# Mutating a nanobody against the Fic protein

The target is the bacterial cell filamentation protein Fic.

Target sequence: MNKKEIVVFKDNDFEINVNLDLGEETVWLTQREISTLFENSQSTISEHIVNIFKEGELDEISNIGKTDIANSDKPVKVYNLDVIISVGYRVKSKRGVLFRKWVNSILK

Starting nanobody, numbered sequentially along the chain: QVQLQESGGGLVEAGGSLRLSCLGSGLISSFFLMGWFRQAPGKEREFVASIFIDNGRTNYADSVKGRFTISRDNAKNTVYLQMSSLKPEDTAVYYCAGRRGFRNLVWGQGTQVTVSS

Modelled complex:
């Protein structure tokens, strides 16, 4: 069974490709993709992600992964839906609510 | 497929210490994060501690900070949980887990820790 599928999230004129994980029933995004999704700088997104784990809202082993990307020798960290939604709340992004609803609709 | 096996559980008096071990059937360096979870009867499994295998950075649940220490020994292919100042509330089945890639948590079978008053 194909465990990885690319789907497109749309919000008006905004689009982003998302890696859907049917096996763990979540999605995974890099920090850069989260920055793009919420239209915030990578440094702002990085700070929120660090604080999510430092404050104990989420644990790292359950919510952080690693994946290879094209044109890179080093694997990159990816973050699941729980992290993405928490970042969305911290940056007060309405897109976070839309993104969660969309992910739930495509996971069944 | 790398398998994880816990050992070191048992019965211990409150205030005592215990060291859990998690041995991998393959190289634990294939995981980038390893850690421990626990589940008491009638409760959900909860996070205890984790360690990044490459740099040794650790993270702990608030309930165990200052009492538990996670470490790894790549030469012995093992991750440890040193538990000190144990309380009856620490009684649970303790599970070792490892994250390899972004989709696969690998789980051990669990080891029972019982802390008597």
């Amino acid at each position: 069974m194909n465990k990885k599928e690319i789907v497109v999230f749309k919000d008006n004129d905004f689009e982003i490709n998302v890696n859907l994980d049917l096996g763990e029933e979540t999605v995974w995004l890099t920090q850069r993709e989260i920055s793009t999704l919420f239209e915030n700088s990578q440094s702002t997104i990085s700070e929120h992600i660090v604080n999510i784990f430092k404050e104990g809202e989420l644990d790292e082993i359950s919510n952080i992964g690693k994946t290879d990307i094209a044109n890179s020798d080093k694997p990159v960290k990816v973050y699941n839906l729980d992290v993405i939604i928490s970042v969305g709340y911290r940056v007060k992004s309405k897109r976070g609510v839309l993104f969660r609803k969309w992910v739930n609709s495509i996971l069944k | 497929q790398v398998q994880l096996q816990e050992s070191g559980g048992g019965l211990v008096e409150a205030g005592g210490s215990l060291r859990l071990s998690c041995l991998g059937s393959g190289l634990i360096s294939s995981f980038f994060l390893m850690g421990w979870f626990r589940q008491a009867p009638g409760k959900e499994r909860e996070f205890v501690a984790s360690i990044f295998i490459d740099n040794g950075r650790t993270n702990y649940a608030d309930s165990v900070k200052g009492r538990f220490t996670i470490s790894r020994d790549n030469a012995k292919n093992t991750v440890y949980l040193q538990m000190s100042s144990l309380k009856p509330e620490d009684t649970a089945v303790y599970y070792c887990a490892g994250r390899r890639g972004f989709r696969n948590l690998v789980w051990g079978q669990g080891t029972q820790v019982t802390v008597s008053s």

The structures and binding effects described here may be plausible, but all are computed rather than measured.

## Step 1: F32L and R99Q

Mutating the starting nanobody, our first template, with F32L and R99Q makes the modelled interaction much weaker. In the template, Phe32 of CDR1 rests against target Ile64, Gly65 and Lys66. Arg99 of CDR3 forms a salt bridge with target Glu24 and hydrogen bonds to the target backbone at Ile61 and Ser62. The mutant cannot be placed reliably, and the two effects cannot be separated.

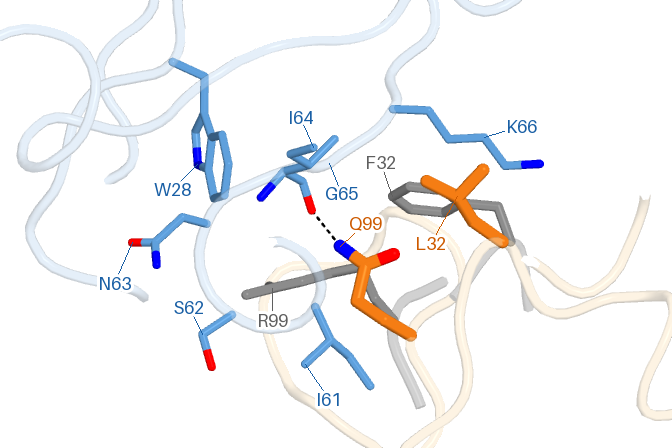
R99Q and F32L near target Trp28 and Ile61 to Lys66, with old side chains gray, new ones orange and target residues blue. Dashes in these pictures mark polar contacts in a single prediction; only those that persist from model to model count as bonds in the text.

## Step 2: F32Y and G101E

F32Y with G101E is predicted to destabilize the complex. Tyr32 gains hydrogen bonds to the target backbone at Ile64 and Gly65 but no longer packs against Ile64. In CDR3, Glu101 loses glycine's backbone hydrogen bond with target Lys66 and sits near target Asp68, where like charges may repel.

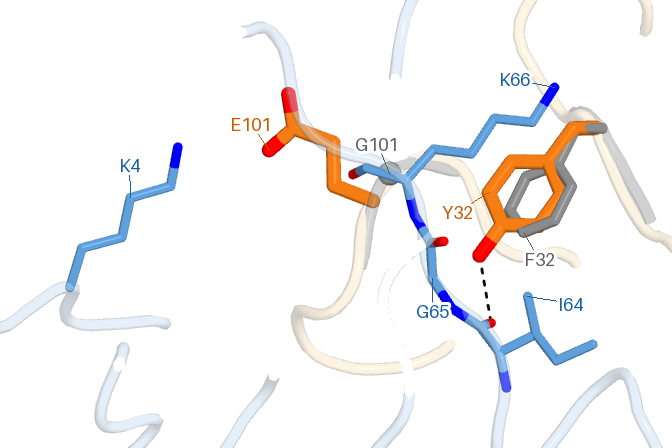
F32Y and G101E beside target Lys4, Ile64, Gly65 and Lys66.

## Step 3: F32N

With F32N alone, the modelled interaction gets much weaker, and no trustworthy binding geometry emerges. A small polar amide probably cannot replace the broad ring that covers target Ile64 to Lys66.

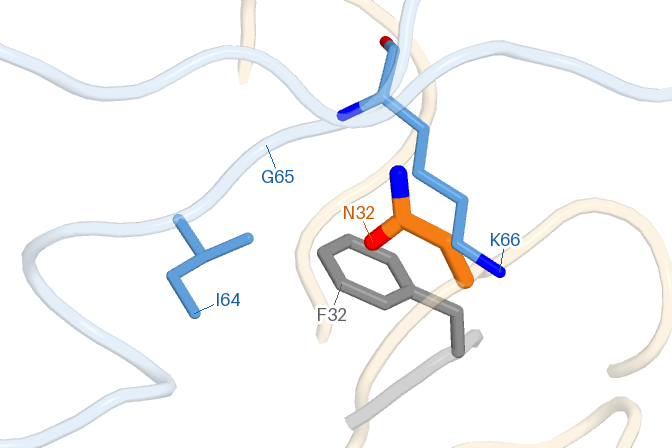
F32N beside target Ile64, Gly65 and Lys66.

## Step 4: L33A and R103N

Pairing L33A with R103N is predicted to destabilize the complex greatly. Leu33 of CDR1 lies against target Glu60 and Ile61. Alanine hardly reaches Ile61, and binder Phe47 and Leu105 also lose their packing there. In CDR3, Asn103 trades arginine's hydrogen bond to the backbone of target Lys3 for contacts with target Asp21 and Glu24. Poorer hydrophobic cover of Ile61 is a plausible cause, although binder Arg99 now leans on it.

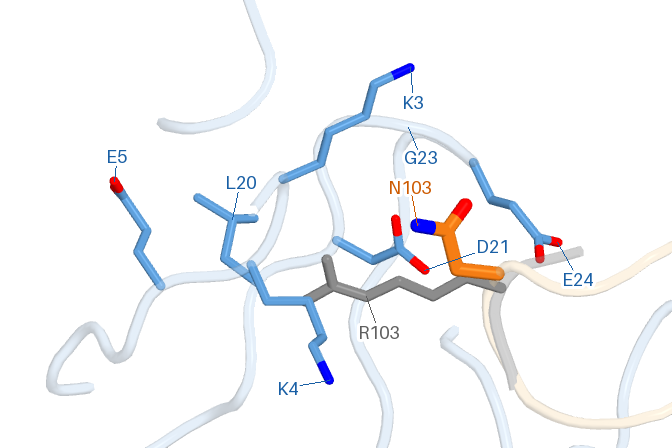
R103N near target Lys3, Asp21 and Glu24.

## Step 5: A97W and F102I

A much weaker modelled interaction follows the CDR3 mutations A97W and F102I. Ala97 only grazes target Ile61, while Phe102 nestles among target Lys4, Trp28, Gly65, Lys66, Thr67 and Val78. Tryptophan may be too bulky, but the mutant's placement is too uncertain to tell.

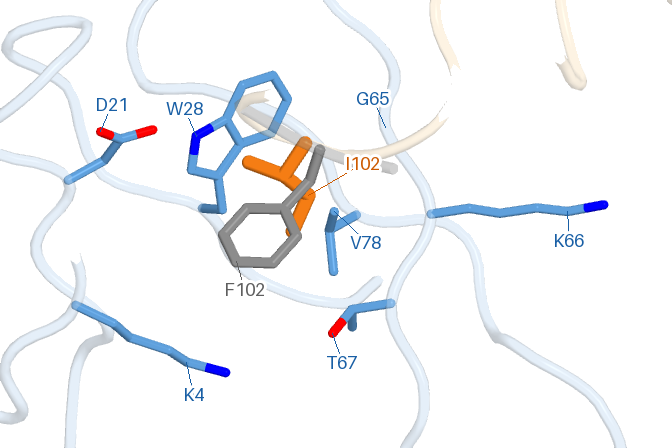
F102I laid onto the template's pose, near target Lys4, Trp28, Lys66 and Val78.

## Step 6: N59G and A97Q

N59G and A97Q together are predicted to destabilize the complex severely, leaving no dependable pose. Asn59 of CDR2 merely brushes target Phe53 and Glu60, and Ala97 is similarly marginal, so the contacts do not explain the loss.

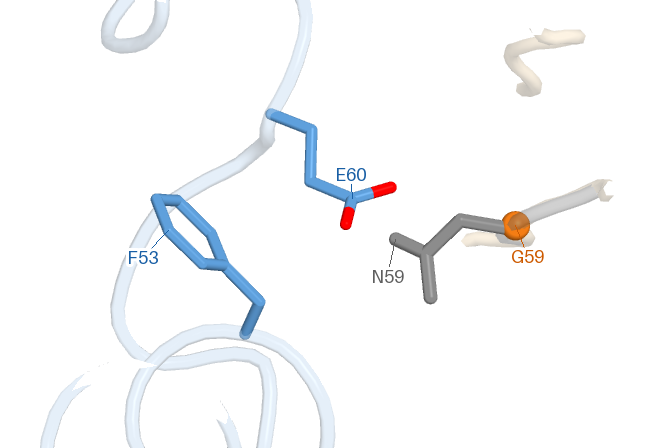
N59G laid onto the template's pose, beside target Phe53 and Glu60.

## Step 7: R57S and G98D

The modelled interaction gets weaker with R57S and G98D. Arg57 of CDR2 forms a salt bridge with target Glu60, albeit near the positive target Lys77, whereas serine makes no lasting contact. Asp98 of CDR3, like glycine before it, only skims target Ile61. The lost bridge may outweigh new contacts elsewhere, or the added carboxylate may be poorly accommodated.

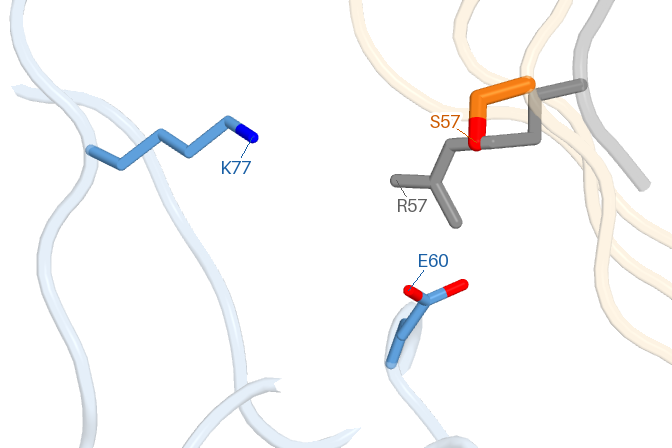
R57S beside target Glu60 and Lys77.

## Step 8: F32G and R103F

Combining F32G with R103F weakens the modelled interaction sharply, and the nanobody finds no well-defined position. Both the ring over target Ile64 to Lys66 and the arginine reaching target Lys3 are gone. Given step 3, losing the ring could suffice.

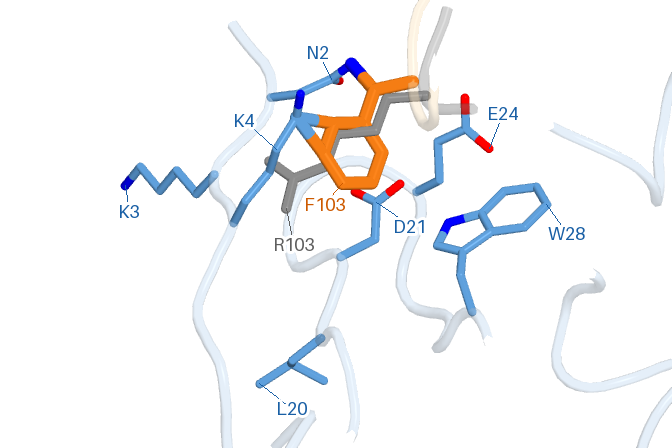
R103F near target Lys3, Lys4, Glu24 and Trp28.

## Step 9: G35Y

On its own, G35Y is predicted to destabilize the complex greatly. Gly35 of CDR1 sits just within reach of target Ile61, which several binder side chains already surround. The mutant yields no reliable pose, perhaps because a ring has no room there.

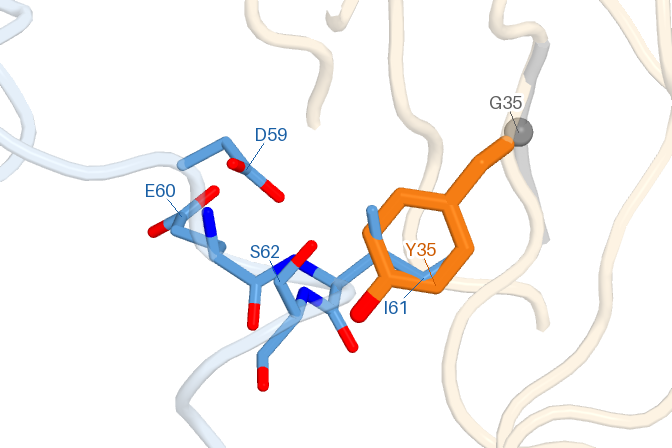
G35Y laid onto the template's pose, near target Asp59 to Ser62.

## Step 10: R103F and L105F

R103F plus L105F gives a weaker modelled interaction. Phe103 gives up the hydrogen bond to target Lys3 and settles on the patch around target Trp28 that Phe102 uses in the template. Phe105 of CDR3 keeps leucine's contact with target Ile61. Both rings find partners, so the contacts offer no clear explanation.

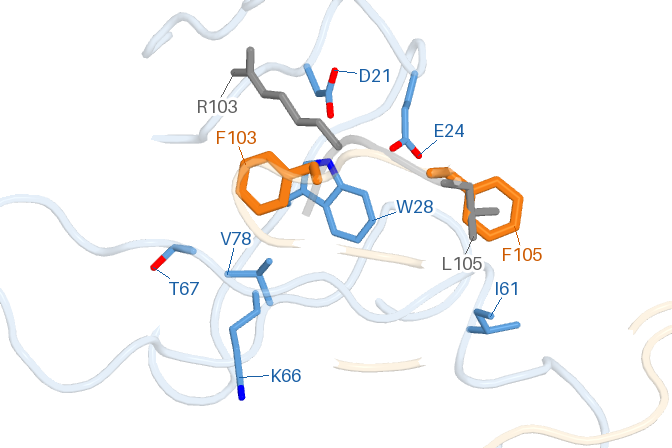
R103F and L105F near target Trp28, Ile61, Lys66 and Val78.

## Step 11: G101L

G101L leaves the modelled interaction essentially unchanged and is not kept. The backbone hydrogen bond with target Lys66 disappears, and binder Phe102 leaves target Val78. New contacts, from Arg99 to target Trp28 and from Asn104 to target Asn2, may compensate.

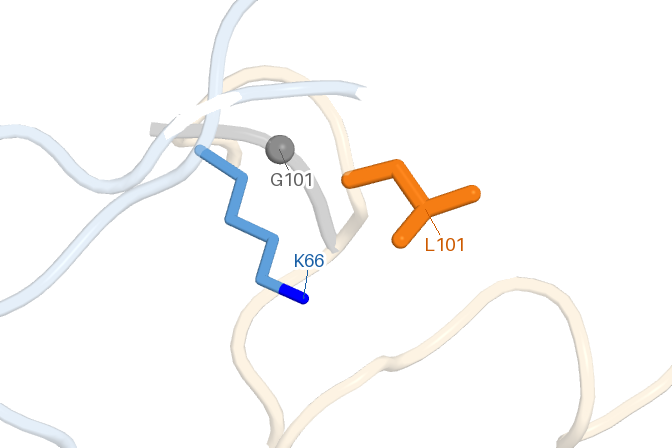
G101L beside target Lys66.

## Step 12: F102T

F102T is predicted to stabilize the complex, and this mutant replaces the starting nanobody as the template. Threonine gives up most of phenylalanine's packing and its backbone hydrogen bonds, but stays against target Trp28 and forms a hydrogen bond with target Lys4. Binder Phe52 also gains contact with target Lys77. A small hydroxyl-bearing side chain may suit Lys4 better than a large ring does.

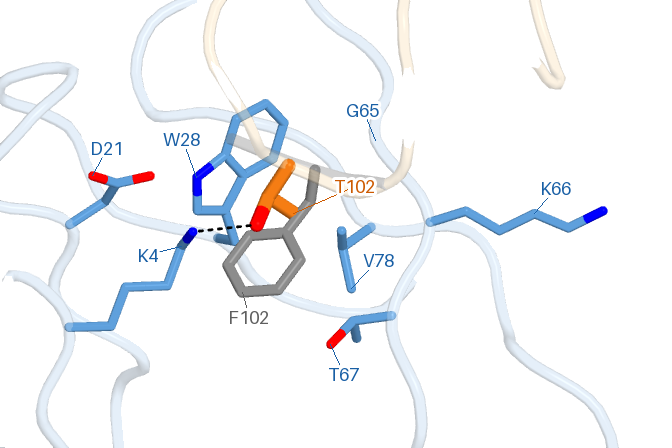
F102T near target Lys4, Trp28, Lys66 and Val78.

## Step 13: T102I and L105N

With T102I and L105N, the modelled interaction becomes weaker than the new template's. Ile102 touches target Lys4, Trp28 and Gly65 but lacks threonine's hydrogen bond. Asn105 scarcely meets target Ile61, and binder Phe47 loses its contact there too. Either the polar or the hydrophobic loss could be responsible.

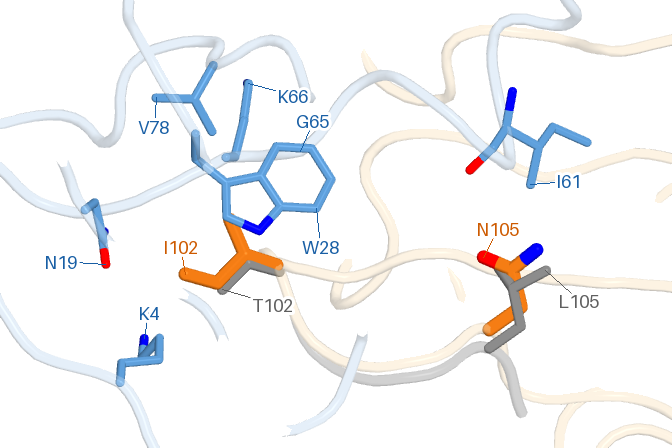
T102I and L105N near target Lys4, Trp28, Ile61 and Gly65.

## Step 14: G101S and L105R

Introducing G101S and L105R is predicted to destabilize the complex. Ser101 loses the backbone hydrogen bond with target Lys66. Arg105 still lies against target Ile61 and adds a hydrogen bond to target Ser62, but binder Phe47 slips off Ile61. Since step 11 tolerates losing the Lys66 bond, a charge beside hydrophobic Ile61 may be the greater problem.

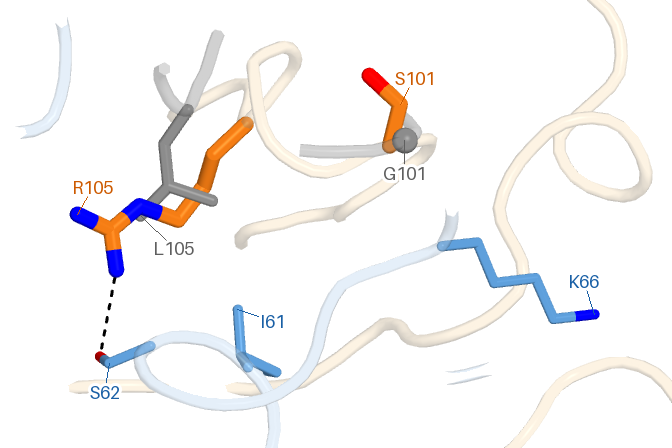
L105R and G101S beside target Ile61, Ser62 and Lys66.

## Step 15: G35L and G101T

The modelled interaction gets far weaker with G35L and G101T, and no credible arrangement remains. Gly101 bonds with the backbone of target Lys66, yet its position accepts leucine in step 11. Suspicion therefore falls on Leu35 crowding target Ile61, echoing step 9.

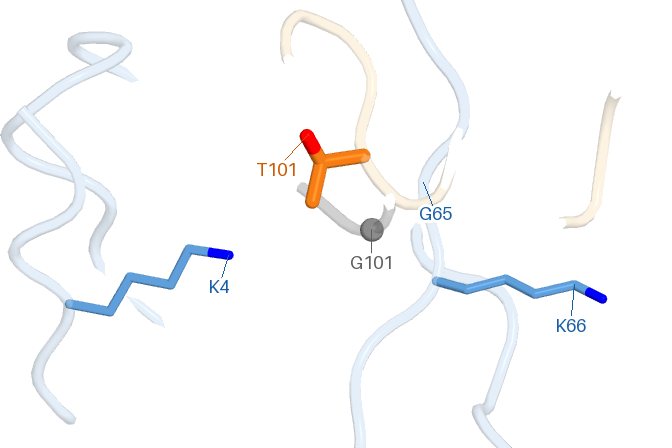
G101T near target Lys4, Gly65 and Lys66.

## Step 16: F52W and R103S

F52W with R103S makes the modelled interaction stronger, and both join F102T in the template. In CDR2, Trp52 keeps phenylalanine's packing against target Glu60 and Lys77, extends to target Ile64, and forms a hydrogen bond with Glu60. Binder residue 103 only brushes target Lys4 and Glu24, before and after. The larger indole ring and its NH donor are the likelier source of the gain, though neither mutation is tested alone.

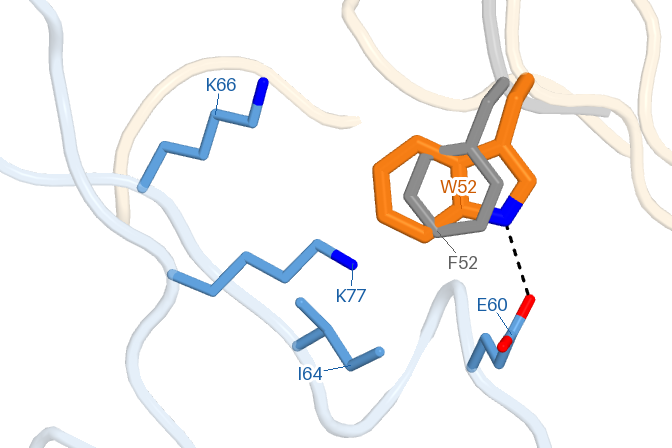
F52W beside target Glu60, Ile64, Lys66 and Lys77.

## Step 17: L33I and N104A

Together, L33I and N104A are predicted to stabilize the complex, and both are carried forward. Ile33 contacts target Glu60 and Ile61, as leucine does. In CDR3, Ala104 largely lets go of target Glu24, which Asn104 holds through packing and a backbone hydrogen bond. Binder Arg99 exchanges its Glu24 salt bridge for a hydrogen bond to the backbone of target Ile64. A subtly better fit is possible, but the contacts single out neither mutation.

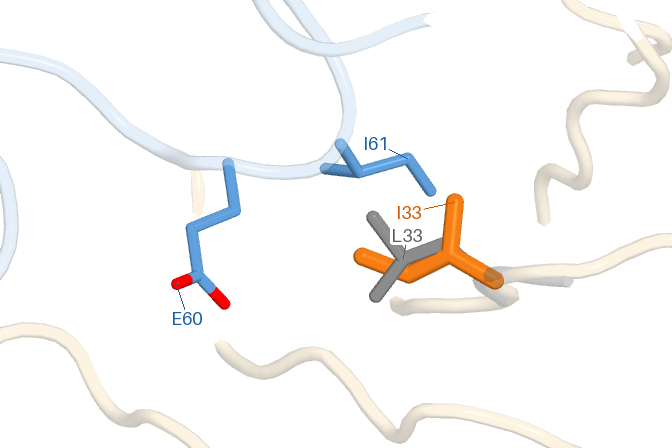
L33I beside target Glu60 and Ile61.

## Step 18: F32Y and I33Y

F32Y and I33Y make the modelled interaction much weaker, so the template stays. Tyr33 reaches beyond target Glu60 and Ile61 to Ile64, while Tyr32 keeps target Lys66 but leaves Ile64 and Gly65 for Pro75. Binder Trp52 shifts its packing from target Glu60 to Lys66. The extra bulk may push neighboring rings out of place.

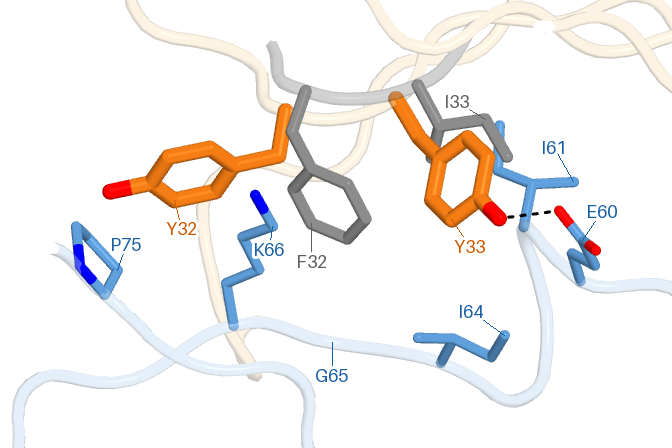
I33Y and F32Y near target Glu60, Ile61, Ile64, Lys66 and Pro75.

## The design with L33I, F52W, F102T, R103S and N104A

The best design is the template from step 17, whose modelled interaction is much stronger than the starting nanobody's and whose interface is predicted with confidence.

Final sequence: QVQLQESGGGLVEAGGSLRLSCLGSGLISSFFIMGWFRQAPGKEREFVASIWIDNGRTNYADSVKGRFTISRDNAKNTVYLQMSSLKPEDTAVYYCAGRRGTSALVWGQGTQVTVSS

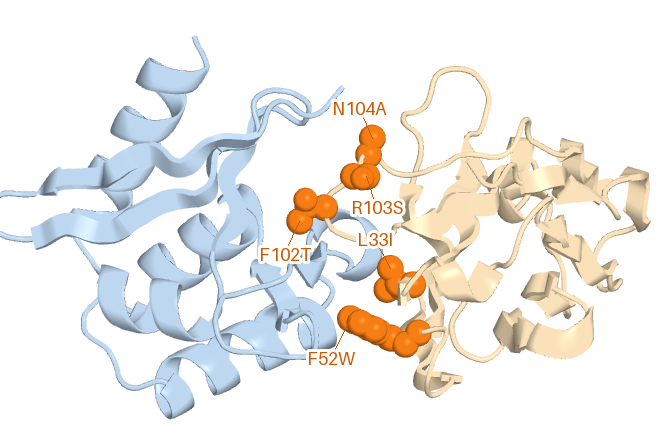
The whole final complex, with the target pale blue, the binder pale orange and side chains that differ from the start as orange spheres.

## What this target wants from a binder

The predictions favor a largely hydrophobic enclosure for target Ile61, built from binder Ile33, Ser50, Leu105 and the framework residues Phe37 and Phe47. Beside it, they favor phenylalanine at binder position 32, covering target Ile64 to Lys66, and tryptophan at 52 with arginine at 57, both engaging target Glu60. In CDR3, Arg99 and Gly101 bond to the target backbone, although the glycine can be replaced by leucine. Small, polar threonine is preferred to phenylalanine at 102, next to target Lys4 and Trp28.

The predictions most directly disfavor a small polar residue at binder position 32 and bulk at 35. Paired mutations also suggest avoiding very small or very large residues at 33, larger ones at 97, polar or charged ones at 105, and loss of the Arg57 salt bridge.